Mutations in a minibinder designed against a GIY-YIG nuclease family protein

The target was a GIY-YIG nuclease family protein from Bacteroidota.

Target sequence: MKNYNNEPFISTDLNLLKELDSISEKLHKNMITEGKSFIVKDILDKKKFNSFWDFEPHDENKYTKKEYKGIYAFASVTNGIVNFKYIGISQTIKRRFNAHTKRTTRQEASWAYLMIKKDLVEKTLKERESYIPIYQKEKIYPLRFTFFPIEDNMLLHIAEVYCVNKLHSYWNSFETH

Starting binder sequence: MSDESIIDIELVPRDPGRKVQRRRLPVTKEAGREVFKALRALQRSNPFGARRERSGDRELIVFRSPSSPSDVDLRIYRN

Co-folded model of the target and the binder:
């Protein structure tokens, strides 16, 4: 049996609520700040993805190149009002963005598939997957996208839960249906 | 009572060969309430992705991140 569960809890001096509030505020502010968020359709070119952001990418190993670790968000902005649609976390945000916007399996384009599953209850799994490109183009491509880097794994996972609730991210509330 | 509370958190990989990360976060009662409020709201809306469990004498909320095909569970212990 693995003995990893016997390791002690490590105390930390993280000011949890302040950090979480700061992250949620940055995601919101980014959506209304030129140069801090972009329309999904305008940043689909994987080769140019890193050029849109001021953050330094990192390579955690020689096979994972120029990636970002953090929390990301998709939202619509109407008359200065931000409506968050989907929030997530990733060790590899560029890869995850590509999966949501370009991949065509339910496991990769999981958000598009979630929307399809809710709308097209009577369709088979194969039929639902065939709608993924249509939902990406019509429901995701017009949205704005931003992310914020988070290095600490603990903060990263808590921030997903906190920000989904704090920012009222619509599609995260329906994932269990 | 005290204005302070503790949140114990584990990141538990589904691959048993990987290391569990554990943190103890001293927080104010206000910060603790806000975090658990967010967790409870998500638990109610996502019972398959967020659930209550018992580990020994402690109750906890367990999340599997729905936004990432992540291979870890987030376990947050109630004090």
């Amino acid at each position: 049996m693995k003995n990893y569960n016997n390791e002690p809890f490590i105390s930390t001096d993280l000011n949890l609520l302040k950090e979480l509030d700061s992250i949620s505020e940055k995601l919101h502010k980014n959506m209304i700040t030129e140069g801090k968020s972009f329309i999904v359709k305008d940043i689909l070119d994987k080769k140019k993805f890193n050029s849109f952001w001021d953050f330094e990418p990192h390579d955690e190993n020689k096979y994972t190149k120029k990636e970002y670790k953090g929390i990301y968000a998709f939202a619509s902005v109407t008359n200065g009002i931000v409506n968050f649609k989907y929030i997530g976390i990733s060790q590899t945000i560029k890869r995850r963005f590509n999966a949501h916007t370009k991949r065509t399996t339910r496991q990769e384009a999981s958000w598009a598939y979630l929307m399809i599953k809710k709308d097209l209850v009577e369709k088979t799994l194969k039929e639902r997957e065939s709608y993924i490109p249509i939902y990406q183009k019509e429901k995701i491509y017009p949205l704005r996208f931003t992310f914020f880097p988070i290095e600490d794994n603990m903060l990263l996972h808590i921030a997903e839960v906190y920000c989904v609730n704090k920012l009222h991210s619509y599609w995260n509330s329906f994932e269990t249906h | 009572m005290s204005d302070e509370s503790i949140i114990d958190i584990e990141l538990v990989p589904r691959d048993p060969g990987r290391k569990v990360q554990r943190r103890r976060l001293p927080v104010t009662k206000e910060a603790g309430r806000e975090v658990f409020k967010a967790l409870r709201a998500l638990q109610r809306s996502n019972p398959f992705g967020a659930r209550r469990e018992r580990s020994g004498d402690r109750e906890l909320i367990v999340f599997r991140s729905p936004s990432s095909p992540s291979d870890v569970d987030l376990r947050i212990y109630r004090n």

All structures and binding outcomes described here were predicted by computation, and none was measured in an assay.

The first step introduced V35L and G49N, and predicted affinity rose. Binder Val35, in the helix, had rested against target Leu16, whereas the longer leucine lightly touched Leu16, Leu20 and Tyr162. Loop residue Asn49 grazed target Asn172, Phe174 and Thr176, where glycine had made no lasting contact. The binder also shifted, so the gain could not be assigned to either side chain. This design became the baseline, the best so far and the parent for further mutations.

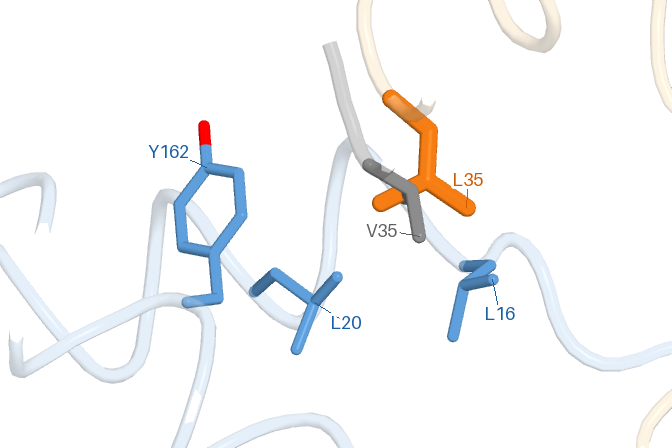
V35L near target Leu16, Leu20 and Tyr162, with the old side chain in gray, the new one in orange and target residues in blue. In every panel, a dashed line is a polar contact in that particular model; the text goes by what most predictions agree on, which may be fewer bonds.

I9V and K19Q were predicted to be tolerated, leaving the baseline unchanged. In the binder's first strand, valine kept isoleucine's hydrophobic contacts with target Met154 and Ile158. Gln19 gave up the lysine's salt bridge to target Glu7, suggesting that this charge pair was dispensable.

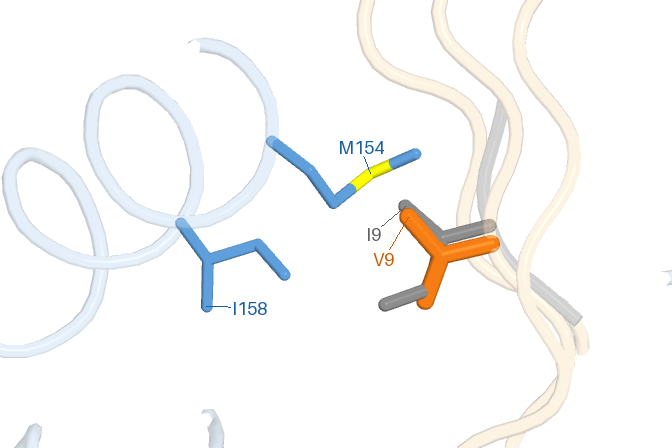
I9V with target Met154 and Ile158.

The next step, L42S with S68D, was predicted to boost binding, and both mutations were retained. Binder Leu42 had lain against target Val161 and Asn165. The smaller serine kept the Asn165 contact and hydrogen-bonded to the Val161 backbone. Asp68 lost a faint contact with target His157, but nearby binder residues Pro66 and Ser67 gained contacts with target Glu160, possibly because a smaller residue at 42 let their loop settle closer.

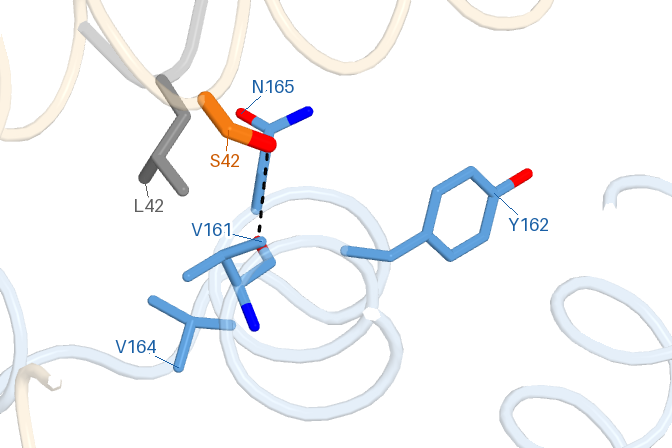
L42S with target Val161, Tyr162, Val164 and Asn165.

With D8Y and L11Y, predicted affinity fell sharply, and the pair was discarded. Binder position 8 lost its contact with target Phe9. Leu11 had fitted against target Asn153, Met154 and His157, while tyrosine instead hydrogen-bonded to His157 and touched His177. The binder moved and lost hydrogen bonds from Ser42 and Asn46, as might be expected if the ring was too large for the leucine's site.

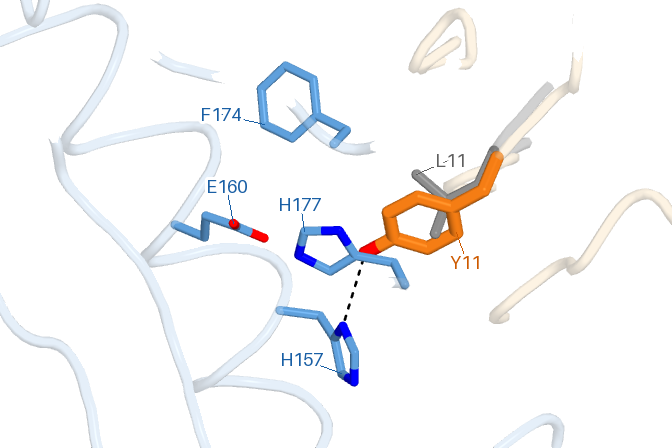
L11Y with target His157, Glu160, Phe174 and His177, the old binder overlaid on the new pose.

R24V and N46P were predicted to be severely damaging and were dropped. Binder Arg24, in the second strand, had formed backbone hydrogen bonds with target Ile10 and Thr12, which disappeared with valine. Proline, lacking any hydrogen-bond donor, did not reproduce Asn46's bond to the backbone of target Asn172. The binder repositioned, and new contacts from its Pro47 and Phe48 apparently did not compensate.

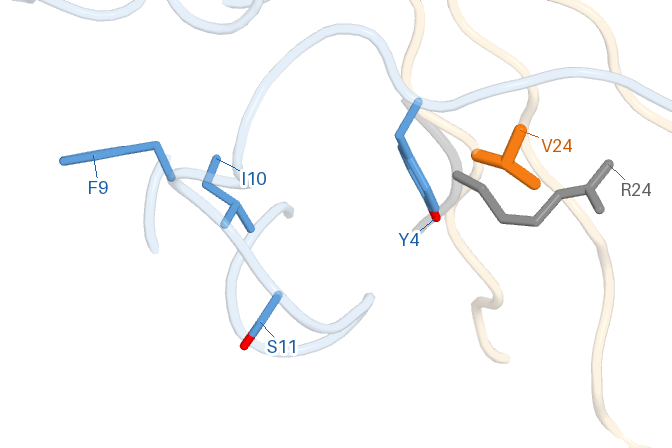
R24V with target Tyr4, Phe9, Ile10 and Ser11.

Combining L11V with R24H was predicted to diminish binding, so the baseline stood. The shorter Val11 still reached target Met154 and His157 but not Asn153. His24 only brushed target Ile10, and the backbone pairing was again lost. Because any of these residues could in principle form those bonds, arginine may have helped indirectly by holding the strand in place.

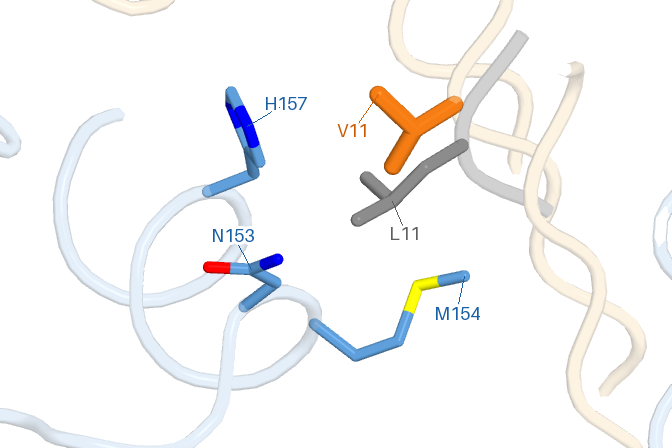
L11V with target Asn153, Met154 and His157.

After K19H and P66K, predicted affinity was essentially unchanged, and neither was adopted. Binder His19 hydrogen-bonded to target Glu7, which lysine had only grazed in this baseline. Lys66 exchanged proline's contacts with target Glu160 and Val161 for one with His177, and binder Ser67 lost its backbone bond to Glu160. Gains and losses may have cancelled.

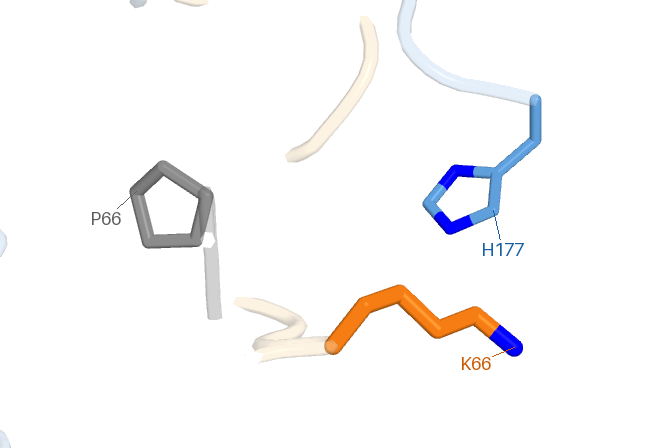
P66K with target His177, the old binder overlaid on the new pose.

R22Y and L74Y caused a steep fall in predicted affinity and were rejected. Binder Arg22 had hydrogen-bonded to the backbone of target Glu7 and Ile10 and lain over Pro8 and Phe9. Leu74, in the fifth strand, had met target Ile158 and Val161. The variant could not be placed reliably on the target, so crowding by either tyrosine remained a conjecture.

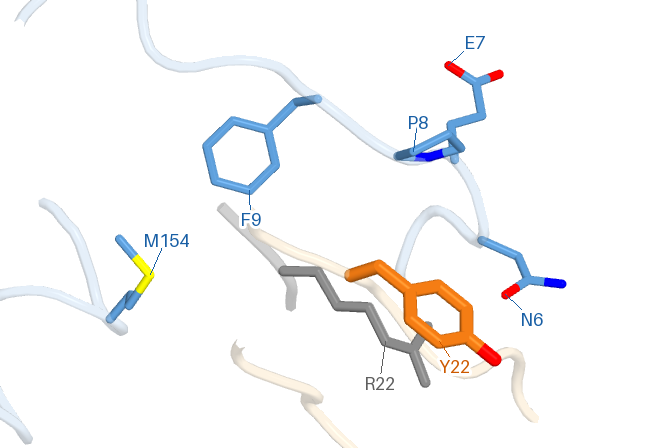
R22Y with target Asn6, Glu7, Pro8, Phe9 and Met154.

The step pairing L35D with S42L was predicted to be strongly damaging and was not kept. Asp35 lost the contact with target Leu16 and only skimmed Leu17, plausibly because a carboxylate suited this hydrophobic patch poorly. Restoring leucine at binder position 42 removed the hydrogen bond to target Val161 and the contact with Asn165. Binder Ala38 also parted from target Tyr162, suggesting a less well seated helix.

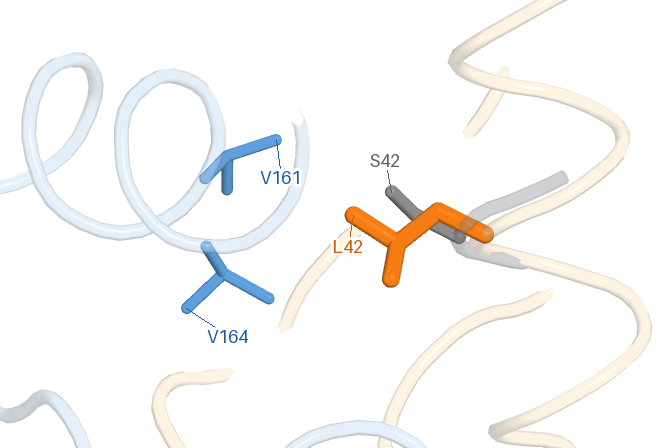
S42L with target Val161 and Val164, the old binder overlaid on the new pose.

Predicted affinity fell with D8V and V20L, which were set aside. Val8 lost the aspartate's contact with target Phe9, and Leu20 lost valine's slight contacts with target Asn5, Asn6 and Glu7. The binder's Pro66 and Ser67 also lost interactions with target Glu160, a change the local contacts did not explain.

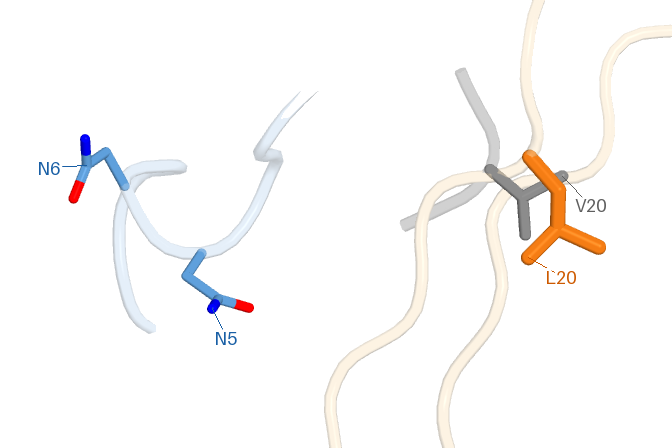
V20L with target Asn5 and Asn6.

R22K together with S42A was predicted to be tolerated but did not replace the baseline. Lys22 kept only the contact with target Phe9. Ala42 still touched target Asn165 but had no hydroxyl to bond to Val161. The hydrogen bonds at both binder positions thus appeared dispensable, and small size probably mattered more than polarity at 42.

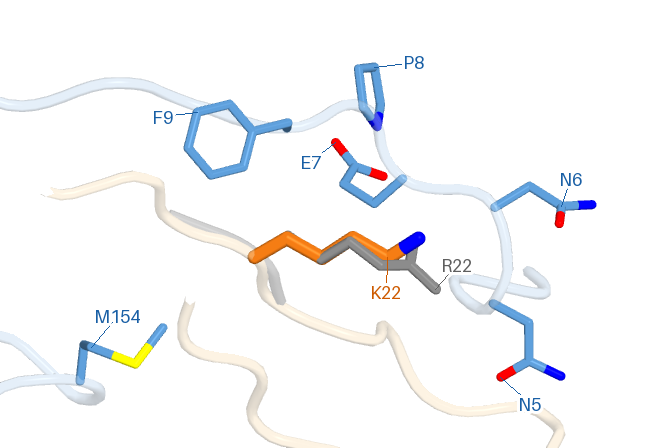
R22K with target Asn5, Asn6, Glu7, Pro8, Phe9 and Met154.

E10K and D71L were predicted to diminish binding and were not carried forward. Binder Glu10 had leaned against target Phe9, and Asp71 had lightly touched target His157, but neither replacement made lasting contact. Binder Ser67 also lost its backbone bond to target Glu160. Both mutations removed a negative charge, although the contacts did not establish an electrostatic cause.

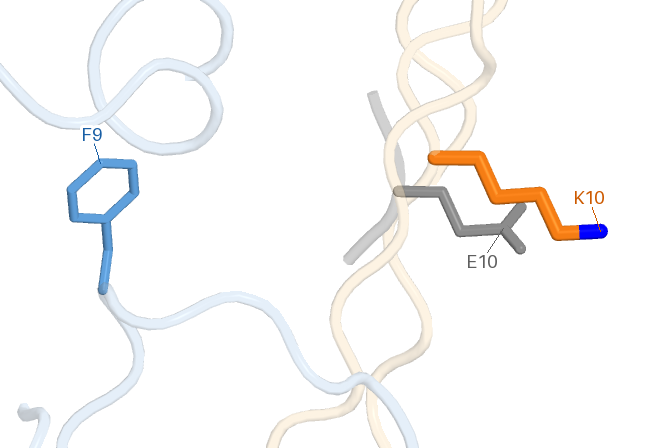
E10K with target Phe9.

When E10R was combined with L11K, predicted affinity fell steeply, and the baseline was kept. Arg10, like lysine before it, did not engage target Phe9. Lys11 reached target Met154 and His157 but lost Asn153, and the binder was displaced. Placing a charge beside the nonpolar methionine may have been costly.

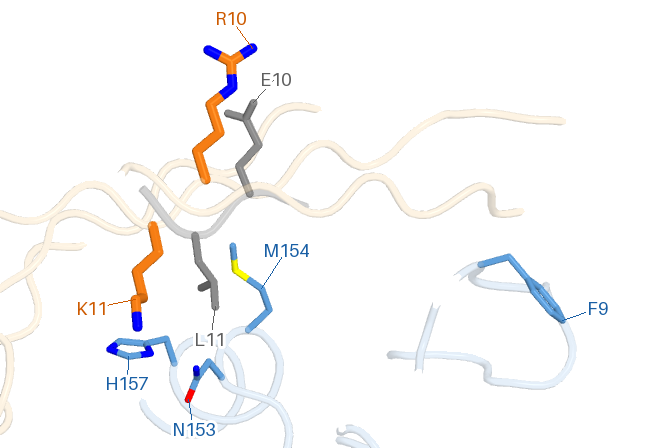
L11K and E10R with target Phe9, Asn153, Met154 and His157.

L25H and P66Y were predicted to be advantageous and formed the new baseline. Binder His25 kept leucine's contact with target Leu16 but lost Thr12. Tyr66 retained proline's contact with target Val161, extended to Val164 and Asn172, and hydrogen-bonded through its backbone to Glu160. This broader coverage made tyrosine the likelier source of the gain, although it was not tested alone.

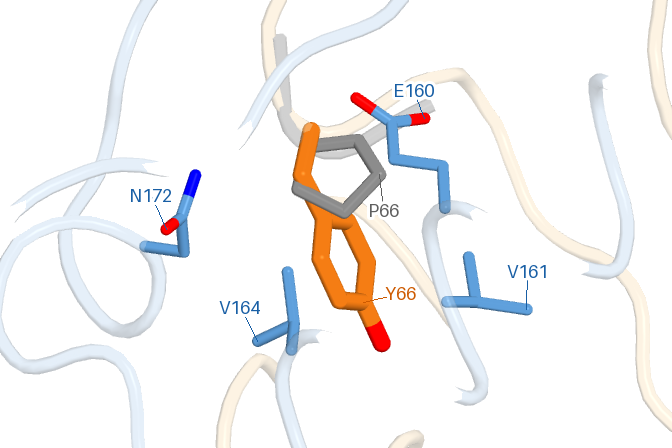
P66Y with target Glu160, Val161, Val164 and Asn172.

On introducing R23E and S65L, predicted affinity fell, and both were discarded. Binder Arg23 had formed a salt bridge with target Asp152. Glutamate kept the contact with target Met154 but put two negative charges close together. Leu65 touched target His157 and could not replace serine's hydrogen bond to Glu160. The binder shifted, and its Tyr66 lost contact with target Glu160 and Val161.

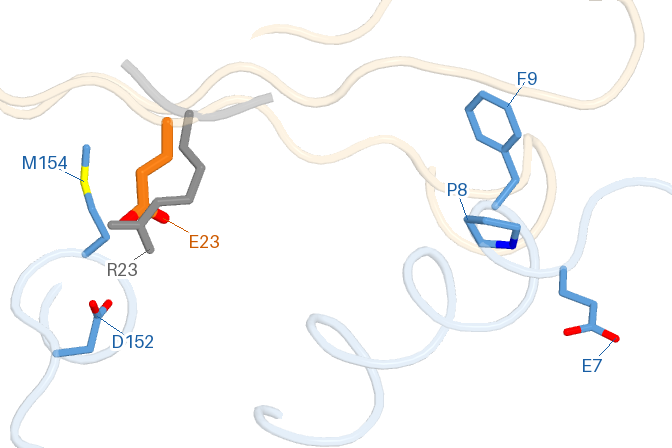
R23E with target Glu7, Pro8, Phe9, Asp152 and Met154.

The best design overall carried L25H, V35L, L42S, G49N, P66Y and S68D. Its predicted affinity was far higher than that of the starting binder, and its interface was modelled with confidence.

Final binder sequence: MSDESIIDIELVPRDPGRKVQRRRHPVTKEAGRELFKALRASQRSNPFNARRERSGDRELIVFRSYSDPSDVDLRIYRN

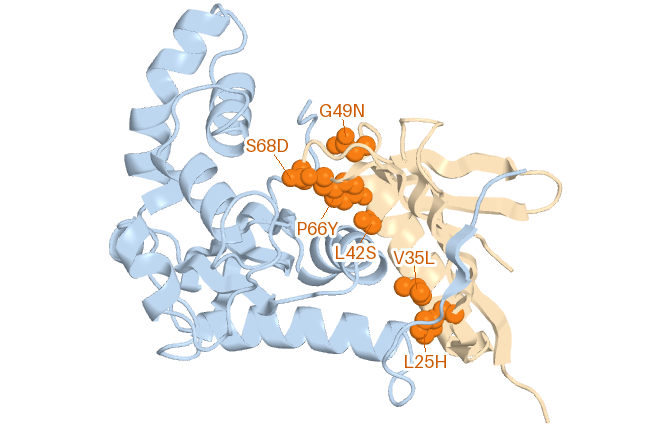
The final complex, with the target in pale blue, the binder in pale orange and side chains that differ from the start as orange spheres.

The predictions favored medium-sized aliphatic side chains along the target helix bearing Met154, His157 and Ile158, supplied by binder Ile9 (or valine), Leu11, Val72 and Leu74. They also favored leucine at binder position 35, against target Leu16, Leu17 and Tyr162, a small residue at 42, and tyrosine at 66, over target Val161 and Val164. The preferred polar contacts were from binder Arg23 to target Asp152, from Ser65 and Ser67 to target Glu160, and from Asn46 and Asn49 to target Asn172 and Thr176, respectively.

Since mutations came in pairs, individual effects remained inferences. With that caveat, the predictions favored keeping binder Asp8, Glu10, Leu11 and Arg24, and avoiding tyrosine at 22 and 74, an acidic residue at 23 or 35, proline at 46, and leucine at 42 or 65.